The target is Secreted protein: MSRTSRALTVTALAACALAGVGAGPAAAADGPLLPHPGPDGLVWVEERTGDGGVASGGAWDGLPTVLTVACEGDGSVRVTMQSQEAEVADFSVDCPAGSTGVGSATMPAGVVRPGSFTIAVDASSESVRWALTVTQPE

The starting binder is a nanobody, numbered sequentially along its chain: EVQLVESGGGLVQPGRSLTLSCAASGFTFSLYAMGWYRQAPGKQRELVAAIRRSHTNYADSVKGRFTISRDNAKNSIYLQMNSLRPEDTALYYCARKTIRSGRIDFVWGQGTQVTVSS

Predicted starting complex, target first:
Amino acid sequence: MSRTSRALTVTALAACALAGVGAGPAAAADGPLLPHPGPDGLVWVEERTGDGGVASGGAWDGLPTVLTVACEGDGSVRVTMQSQEAEVADFSVDCPAGSTGVGSATMPAGVVRPGSFTIAVDASSESVRWALTVTQPE
Amino acid sequence: EVQLVESGGGLVQPGRSLTLSCAASGFTFSLYAMGWYRQAPGKQRELVAAIRRSHTNYADSVKGRFTISRDNAKNSIYLQMNSLRPEDTALYYCARKTIRSGRIDFVWGQGTQVTVSS
């Protein structure tokens, strides 16, 4: 009944991963590509590969909106965001092989309508890894 | 452990007022958006009002009648409900919204019943 099978899982994964991958690509080994966005956050996608997207709700009226994407894997991603069927962001991020690329779009207050929104990520290949956050800072 | 405890529900006549309270614990209260949701029998749970640091949102059906507020010193939110109608009858829940990877999570209280009837 314990939620603590951690020792078994961690031991197997940690031992193999550290021994085999320590000299591999210089990925962002210190955690996710983007950290949890905190209390101003509306969306956090920690990591996906290739094409993807997210739908979410809860956008507040009267605040700016910041969409941030980080990626790696020797390629690029194109990021689009829609609010109430209107496209409110469309940008690309270069994704280096040995480091993390980061790009963002800041939408002024009034551009992202209250409520739901969607984001699509079109990756240049299935090997591109990406993360995204949406925040509405005050 | 995050906990939300609602109080203040009851049976009232149409046109009267009630104030609901929600006491929160287990997290840094002042940093999070909070809300009141309600669920009538056989219906989906719906937003009534939400509050962030300086922004509020209201369902159209309650605008002008209900007011959400927060007191960060008491780790509490409130819902002042004026001009109550029979259609406001529901179980009212306090909620904290957080995000996780790829989704939104809510922490819910147990709810407090509001019944508006002659």
């Amino acid at each position: 009944m314990s939620r603590t099978s951690r020792a078994l899982t961690v031991t197997a994964l940690a031992a193999c991963a550290l021994a085999g991958v320590g000299a591999g690509p210089a990925a962002a080994a210190d955690g996710p590509l983007l950290p949890h966005p905190g209390p101003d956050g509306l969306v956090w996608v920690e990591e996906r590969t290739g094409d993807g997207g997210v739908a979410s709700g809860g956008a507040w009226d009267g605040l700016p909106t910041v969409l941030t994407v980080a990626c790696e894997g020797d390629g690029s991603v194109r990021v689009t965001m829609q609010s109430q069927e209107a496209e409110v962001a469309d940008f690309s991020v270069d994704c280096p092989a040995g480091s993390t690329g980061v790009g963002s779009a800041t939408m002024p207050a009034g551009v992202v309508r209250p409520g739901s929104f969607t984001i699509a990520v079109d990756a240049s290949s299935e090997s591109v890894r990406w993360a995204l956050t949406v925040t509405q800072p005050e | 452990e995050v906990q939300l405890v609602e109080s203040g529900g009851g049976l009232v006549q149409p046109g009267r007022s009630l104030t609901l309270s929600c006491a929160a614990s287990g997290f840094t209260f002042s940093l999070y958006a909070m809300g009141w949701y309600r669920q009538a029998p056989g219906k989906q749970r719906e937003l009534v009002a939400a509050i962030r640091r300086s922004h509020t949102n209201y369902a159209d059906s309650v605008k002008g009648r209900f007011t959400i507020s927060r007191d960060n010193a008491k780790n509490s939110i409130y819902l002042q409900m004026n001009s109550l109608r029979p259609e406001d009858t529901a179980l009212y829940y306090c909620a904290r919204k957080t995000i996780r990877s790829g989704r939104i999570d809510f922490v819910w209280g147990q709810g407090t019943q509001v019944t508006v009837s002659s």

All structures and changes in binding described here come from computation rather than measurement.

L31K/N57D/G102A is predicted to impair binding greatly. In the starting design, which serves as the first reference, L31 of CDR1 rests on target P39, N57 of CDR2 lies against target W60, and G102 of CDR3 pairs its backbone with that of target W44. The mutant cannot be placed reliably. Charges beside two nonpolar rings, or a methyl group at a close backbone pairing, could each be responsible.

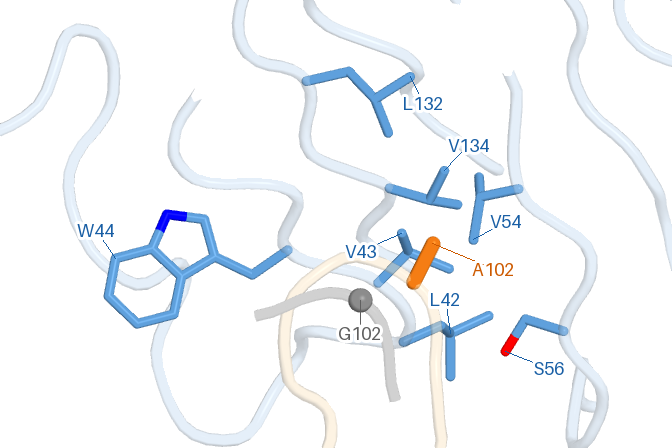
G102A, overlaid on the reference pose near target V43, W44 and V54, with the old side chain gray, the new one orange and target residues blue. These views use one predicted model apiece and draw its polar contacts as dashes; the text counts only contacts that most of the models share.

With L31I/S54V/I99Y, predicted binding drops sharply. Reference S54 hydrogen-bonds to target E138 through both backbone and side chain, while I99 nestles among target H36, P37, G41, L42 and V43. Valine lacks the serine hydroxyl, and tyrosine may be too large for the site around position 99, but the mutant yields no dependable pose to test either idea.

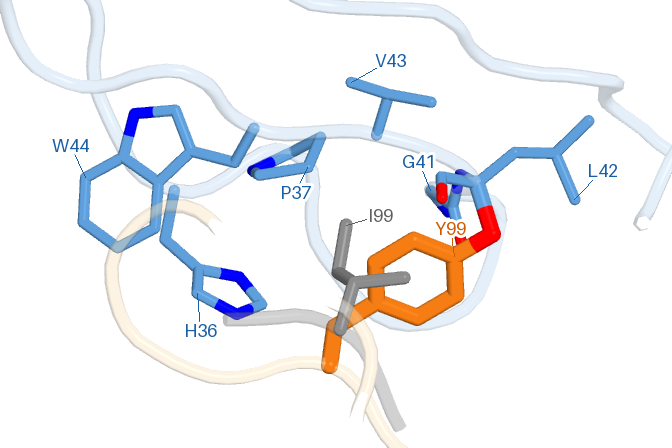
I99Y among target H36, P37, G41, L42, V43 and W44.

For A50Y/R53K, the computed verdict is a loss. Binder A50 originally sits against target W60, and R53 forms salt bridges with target D40 and E138. The mutant's placement is uncertain. A tyrosine may crowd the tryptophan where a methyl group fits, although its effect cannot be separated from that of the lysine.

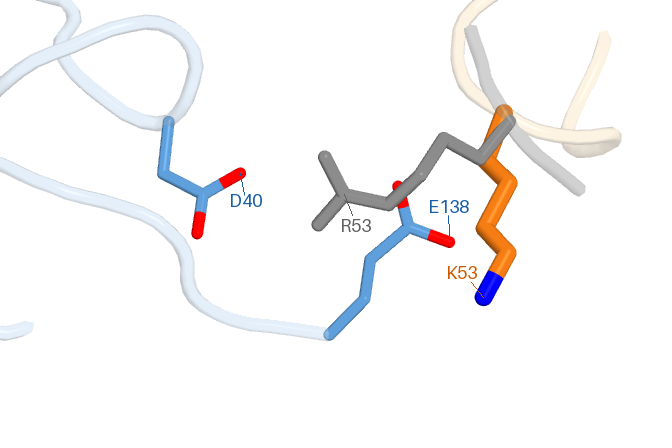
R53K, overlaid on the reference pose beside target D40 and E138.

I51L/R52K/N57Q is predicted to make little difference, and the reference is kept. At binder position 52, lysine preserves arginine's salt bridge to target D40 and hydrogen bond to the target Q136 backbone, but loses the bridge to target E138. Q57 lies on target W60 as asparagine does, and position 51 only grazes that ring in either form. These conservative replacements appear to leave the CDR2 chemistry largely intact.

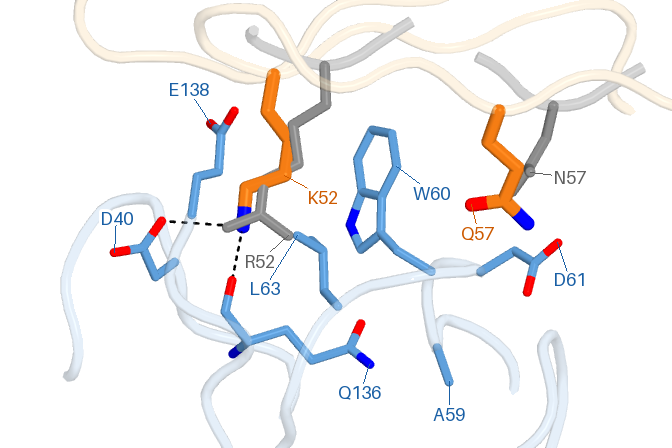
R52K/N57Q with target D40, W60, Q136 and E138.

Given L31I/R52K/N57Q, predicted binding rises, and this mutant becomes the reference. I31 maintains the contact with target P39. K52 bridges to target D40 alone and now touches target L63, while Q57 adds a hydrogen bond to the target A59 backbone. The preceding mutant shares R52K/N57Q, so the difference lies in gaining isoleucine at 31, retaining it at 51, or both. The contacts at those two positions do not distinguish these possibilities.

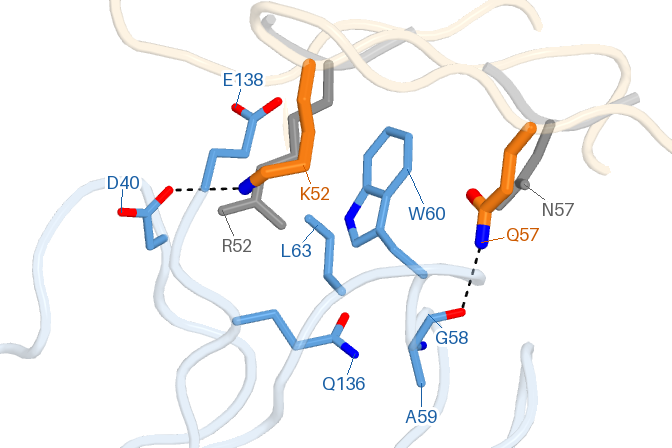
R52K/N57Q with target D40, A59, W60, L63 and E138.

The computed verdict on K97R/I99V/I104L is a gain, and all three CDR3 replacements are carried forward. Whereas K97 hardly reaches the target, R97 hydrogen-bonds to the target G58 backbone and lies against target G58 and W60. V99 keeps the backbone bond to target H36 and, although smaller, touches more of the surrounding residues. L104 turns a glancing contact with target L42 into proper packing. Together they seem to seat the loop better, despite a lost bond from S101 to the target E46 backbone.

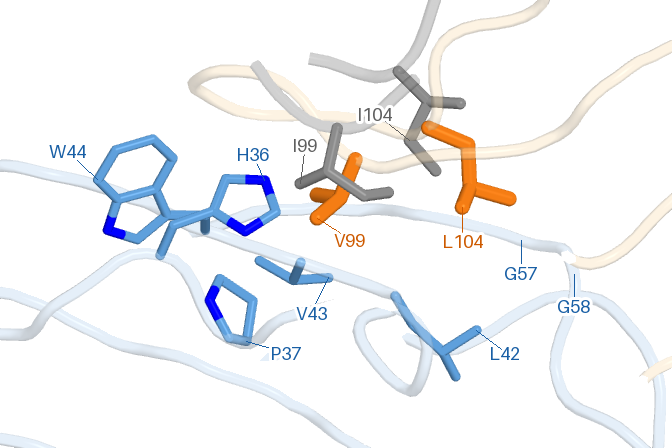
I99V/I104L beside target H36, P37, L42, V43 and W44.

I31M/R53H/T98H is expected to impair binding. M31 still meets target P39, and position 98 remains at the margin of target H36. The clearest change is at binder position 53, where the mostly neutral histidine keeps the backbone bond to target E138 but loses arginine's salt bridge. That may contribute, though the mutant does not isolate it.

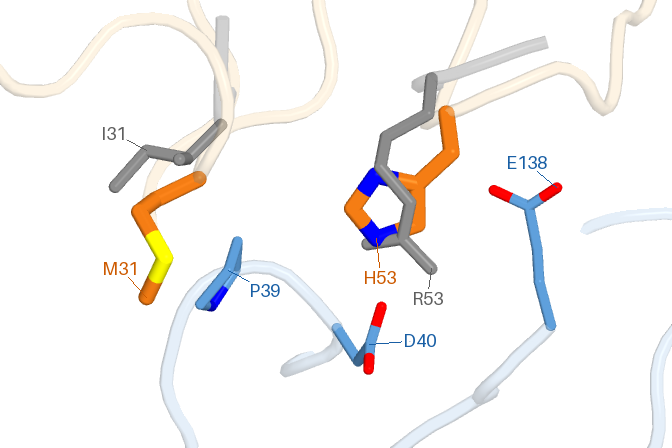
R53H/I31M near target P39, D40 and E138.

With K52F/V99I/G102Y, modelled binding falls steeply. F52 still touches target W60 and L63 but cannot supply lysine's salt bridge to target D40 or its bond to the Q136 backbone. Binder residues 53 to 55 also lose their backbone bonds to target E138. I99 contacts less of its site than valine, while Y102 retains the pairing with target W44 and reaches target V45 and V54. The added nonpolar contact apparently cannot offset the damage to the polar network of CDR2.

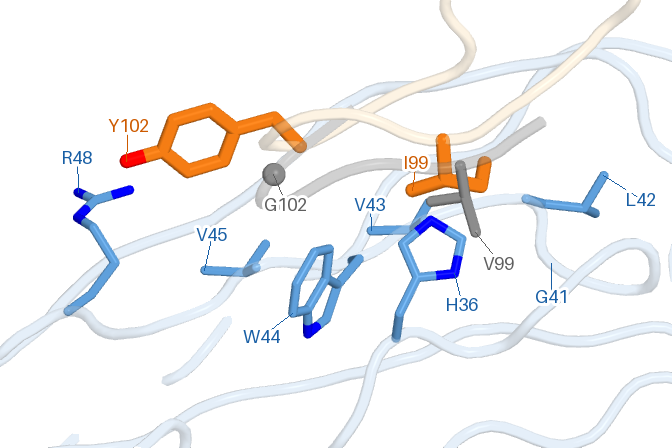
V99I/G102Y near target L42, V43, W44 and V45, with the reference binder overlaid on the mutant pose.

For R53Y/Q57I/V99L, the prediction is a loss. Y53 exchanges the salt bridge to target E138 for a hydrogen bond to target D40. I57 stays on target W60 but cannot make the bond that the reference glutamine forms with the target D61 backbone. L99 touches the same residues as valine. The cost may therefore lie around CDR2, where K52 also loses packing and neighboring A33 comes away from target W60.

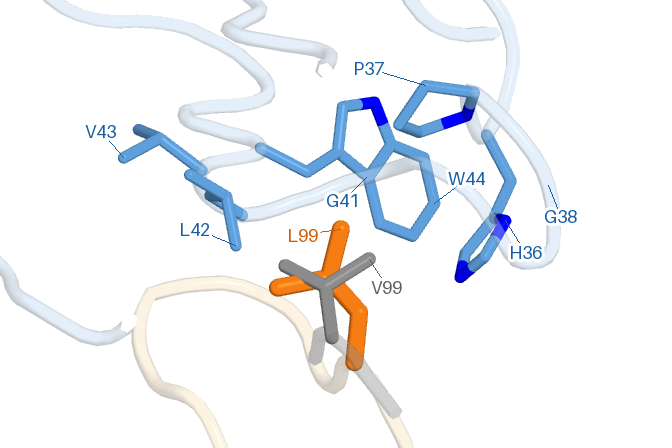
V99L among target H36, P37, G41, L42, V43 and W44.

H55I/T98R is predicted to be roughly neutral and is not retained. I55 keeps histidine's contacts with target L63 and E138 but gives up those with target W60, D61 and G62. R98 finds no stable partner, where threonine makes only a marginal contact. Binder K52 meanwhile gains a salt bridge to target E138, which may balance the losses.

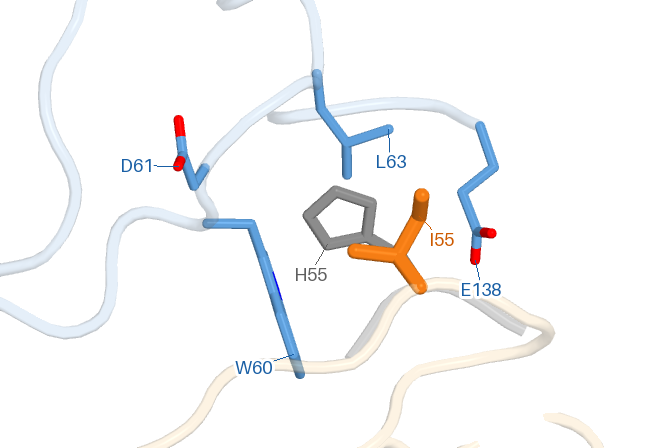
H55I beside target W60, D61, L63 and E138, with the reference binder overlaid on the mutant pose.

Given K52H/R97F/R100L, expected binding drops by a wide margin. The mutant has no trustworthy pose. It removes three positive side chains: K52, which pairs with target D40; R97, which bonds to the target G58 backbone; and R100, which only brushes target W44. The reference contacts make the first two the likelier causes.

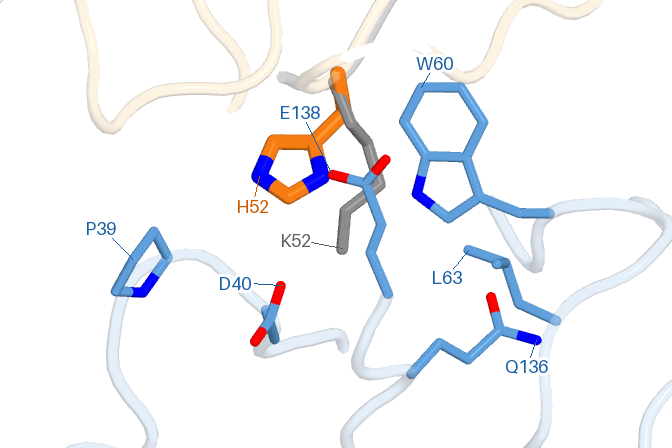
K52H, overlaid on the reference pose among target D40, W60, Q136 and E138.

The computed verdict on A50V/G102R is a loss. V50 remains against target W60, but binder A33 loses its contact with that ring and K52 leaves target L63. R102 preserves the backbone pairing with target W44 while bringing a positive charge close to target R48. Both charge repulsion and crowding at the W60 ring are plausible explanations.

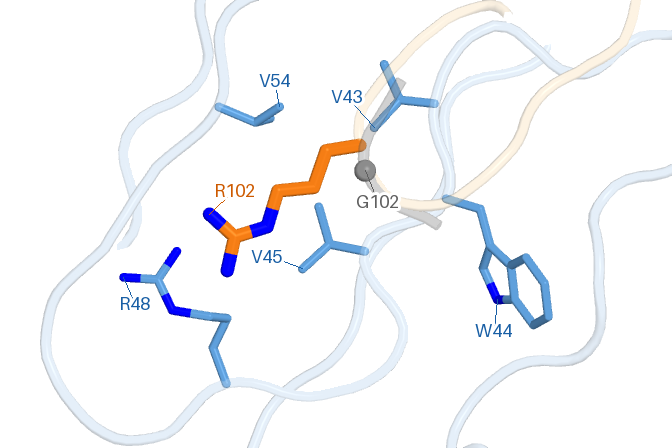
G102R near target W44, V45, R48 and V54.

K52R/R97Y/L104I brings a large predicted impairment. R52 bridges to both target D40 and E138, and I104 still meets target L42. Y97, however, loses arginine's hydrogen bond to target G58 and scarcely reaches target W60. This points to position 97, although the other two replacements also reverse parts of earlier gains and may share the cost.

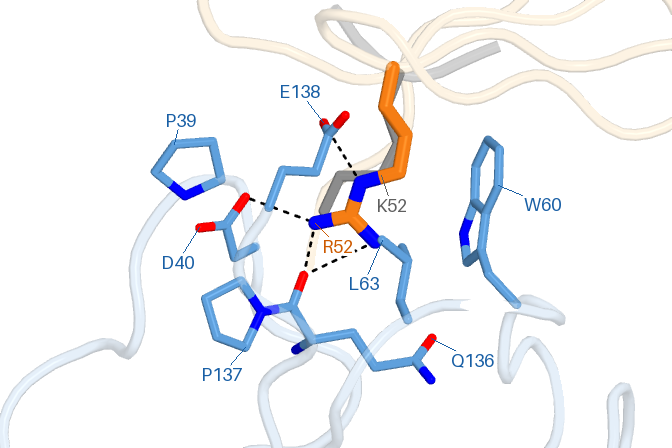
K52R among target D40, W60, L63, Q136 and E138.

With H55I/Q57V/R103W, predicted binding declines. The aliphatic residues at binder positions 55 and 57 remove both hydrogen bonds to the target D61 backbone, and the backbones of residues 54 and 55 release target E138 as the binder shifts. W103, like arginine, only skims the target. Because H55I is tolerated alongside T98R, the loss may stem from the other replacements or from removing two polar groups at once.

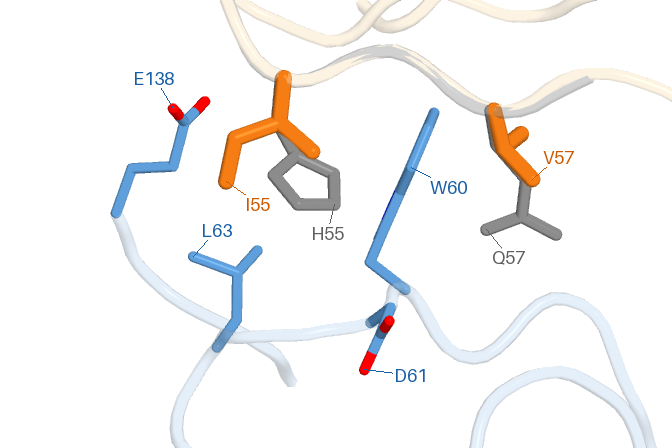
H55I/Q57V beside target W60, D61, L63 and E138, with the reference binder overlaid on the mutant pose.

For A33V/R53K, the prediction is a gain, and the mutant becomes the reference. V33 spans target D40 and W60, whereas alanine reaches only the tryptophan. K53 largely withdraws from target E138, giving up arginine's salt bridge, while binder H55 trades its bond to target D61 for one to that glutamate. Binder Y32 also settles on target P39. Fuller CDR1 packing may explain the gain, and a salt bridge from position 53 is evidently dispensable in this setting.

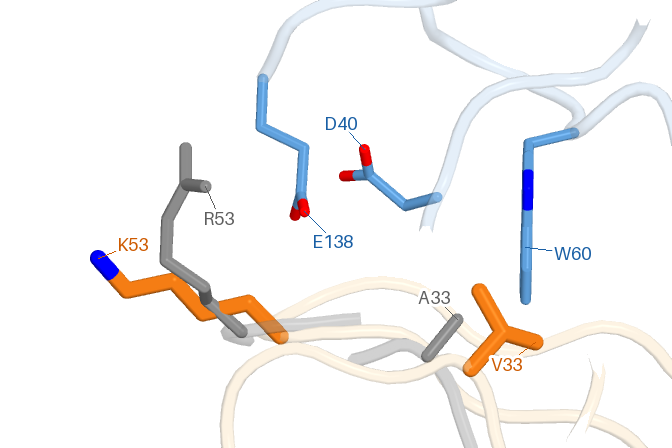
R53K/A33V with target D40, W60 and E138.

K53E/T98R is predicted to weaken binding. E53 makes a backbone bond to target E138 but places its own negative charge near that carboxylate. In the current reference, T98 rests on target P39 and hydrogen-bonds to its backbone, and arginine loses the bond and most of the contact. T98R may thus cost more here than in the earlier mutant, where threonine had little to give up.

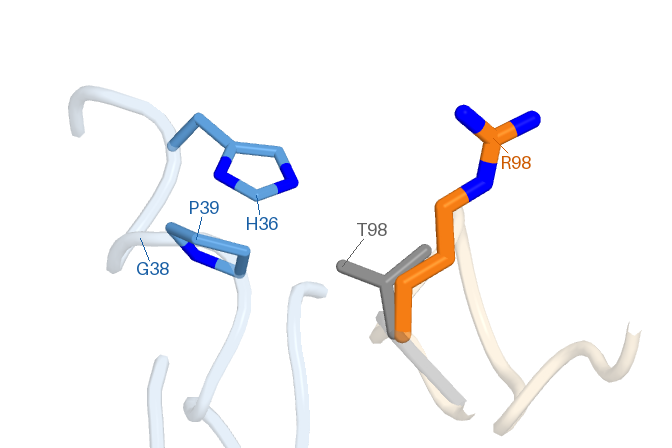
T98R beside target H36, G38 and P39.

Given K52L/S101Y, computed binding falls sharply. Reference K52 now bridges to both target D40 and E138 and bonds to the target Q136 backbone, none of which a leucine side chain can do. S101 hydrogen-bonds to target E46, and tyrosine would carry its hydroxyl much farther out. No reliable complex emerges, so these explanations rest on the reference alone.

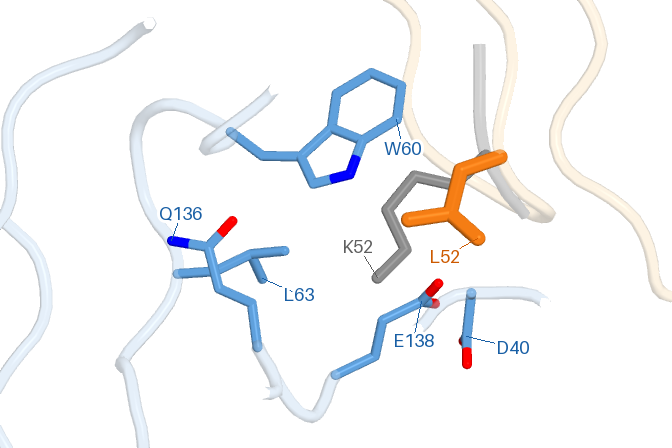
K52L with target D40, W60, L63, Q136 and E138.

The computed verdict on I31L/V33A/K53R is a loss. R53 forms salt bridges with target D40 and E138, but L31 only grazes target P39, Y32 leaves that proline, and A33 no longer reaches target D40. The result suggests that close CDR1 packing is worth more than additional salt bridges from position 53.

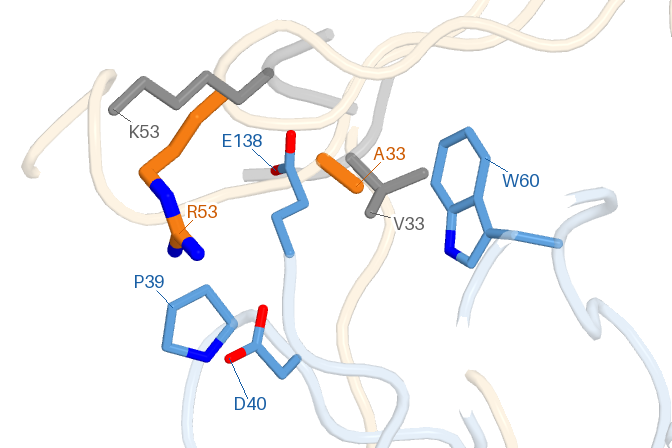
K53R/V33A with target P39, D40, W60 and E138.

The best design overall carries L31I/A33V/R52K/R53K/N57Q/K97R/I99V/I104L. Its interface is modelled with confidence, and it is predicted to bind far better than the starting nanobody.

Its sequence is: EVQLVESGGGLVQPGRSLTLSCAASGFTFSIYVMGWYRQAPGKQRELVAAIKKSHTQYADSVKGRFTISRDNAKNSIYLQMNSLRPEDTALYYCARRTVRSGRLDFVWGQGTQVTVSS

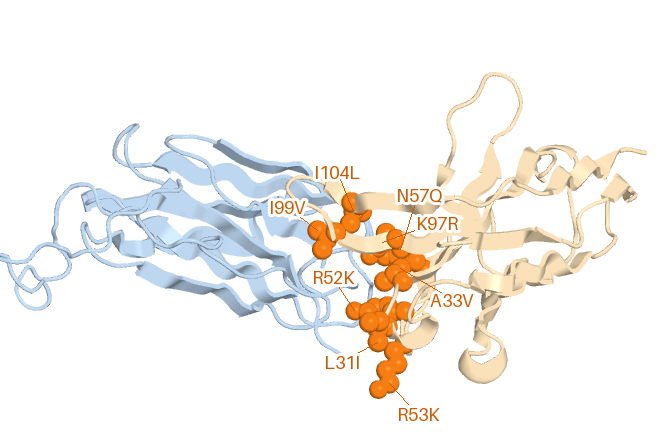
The whole final complex, with the target pale blue, the binder pale orange and side chains that differ from the start shown as orange spheres.

The predictions favor a binder that combines compact nonpolar packing with a few well-placed polar groups. Target D40 and E138 call for a positive residue at binder position 52, lysine in the best design, supported by hydrogen bonds from S54 and the more tolerant H55. Position 53 need not form a salt bridge. Around target P39 and W60, the favored binder residues are I31, Y32, V33, T98 and a small A50, with Q57 and R97 long and polar enough to reach the target backbone at G58 and A59. Along target H36 to E46, the models favor the compact V99, L104 against target L42, a small hydroxyl at 101, and G102 paired with the target W44 backbone.

The predictions disfavor uncharged residues at binder position 52, aromatic rings at 97, aliphatic residues at 57, added bulk at 50, 99 or 102, and like charges facing target E138 or R48. Because every mutant combines several replacements, each of these preferences is an inference from combinations.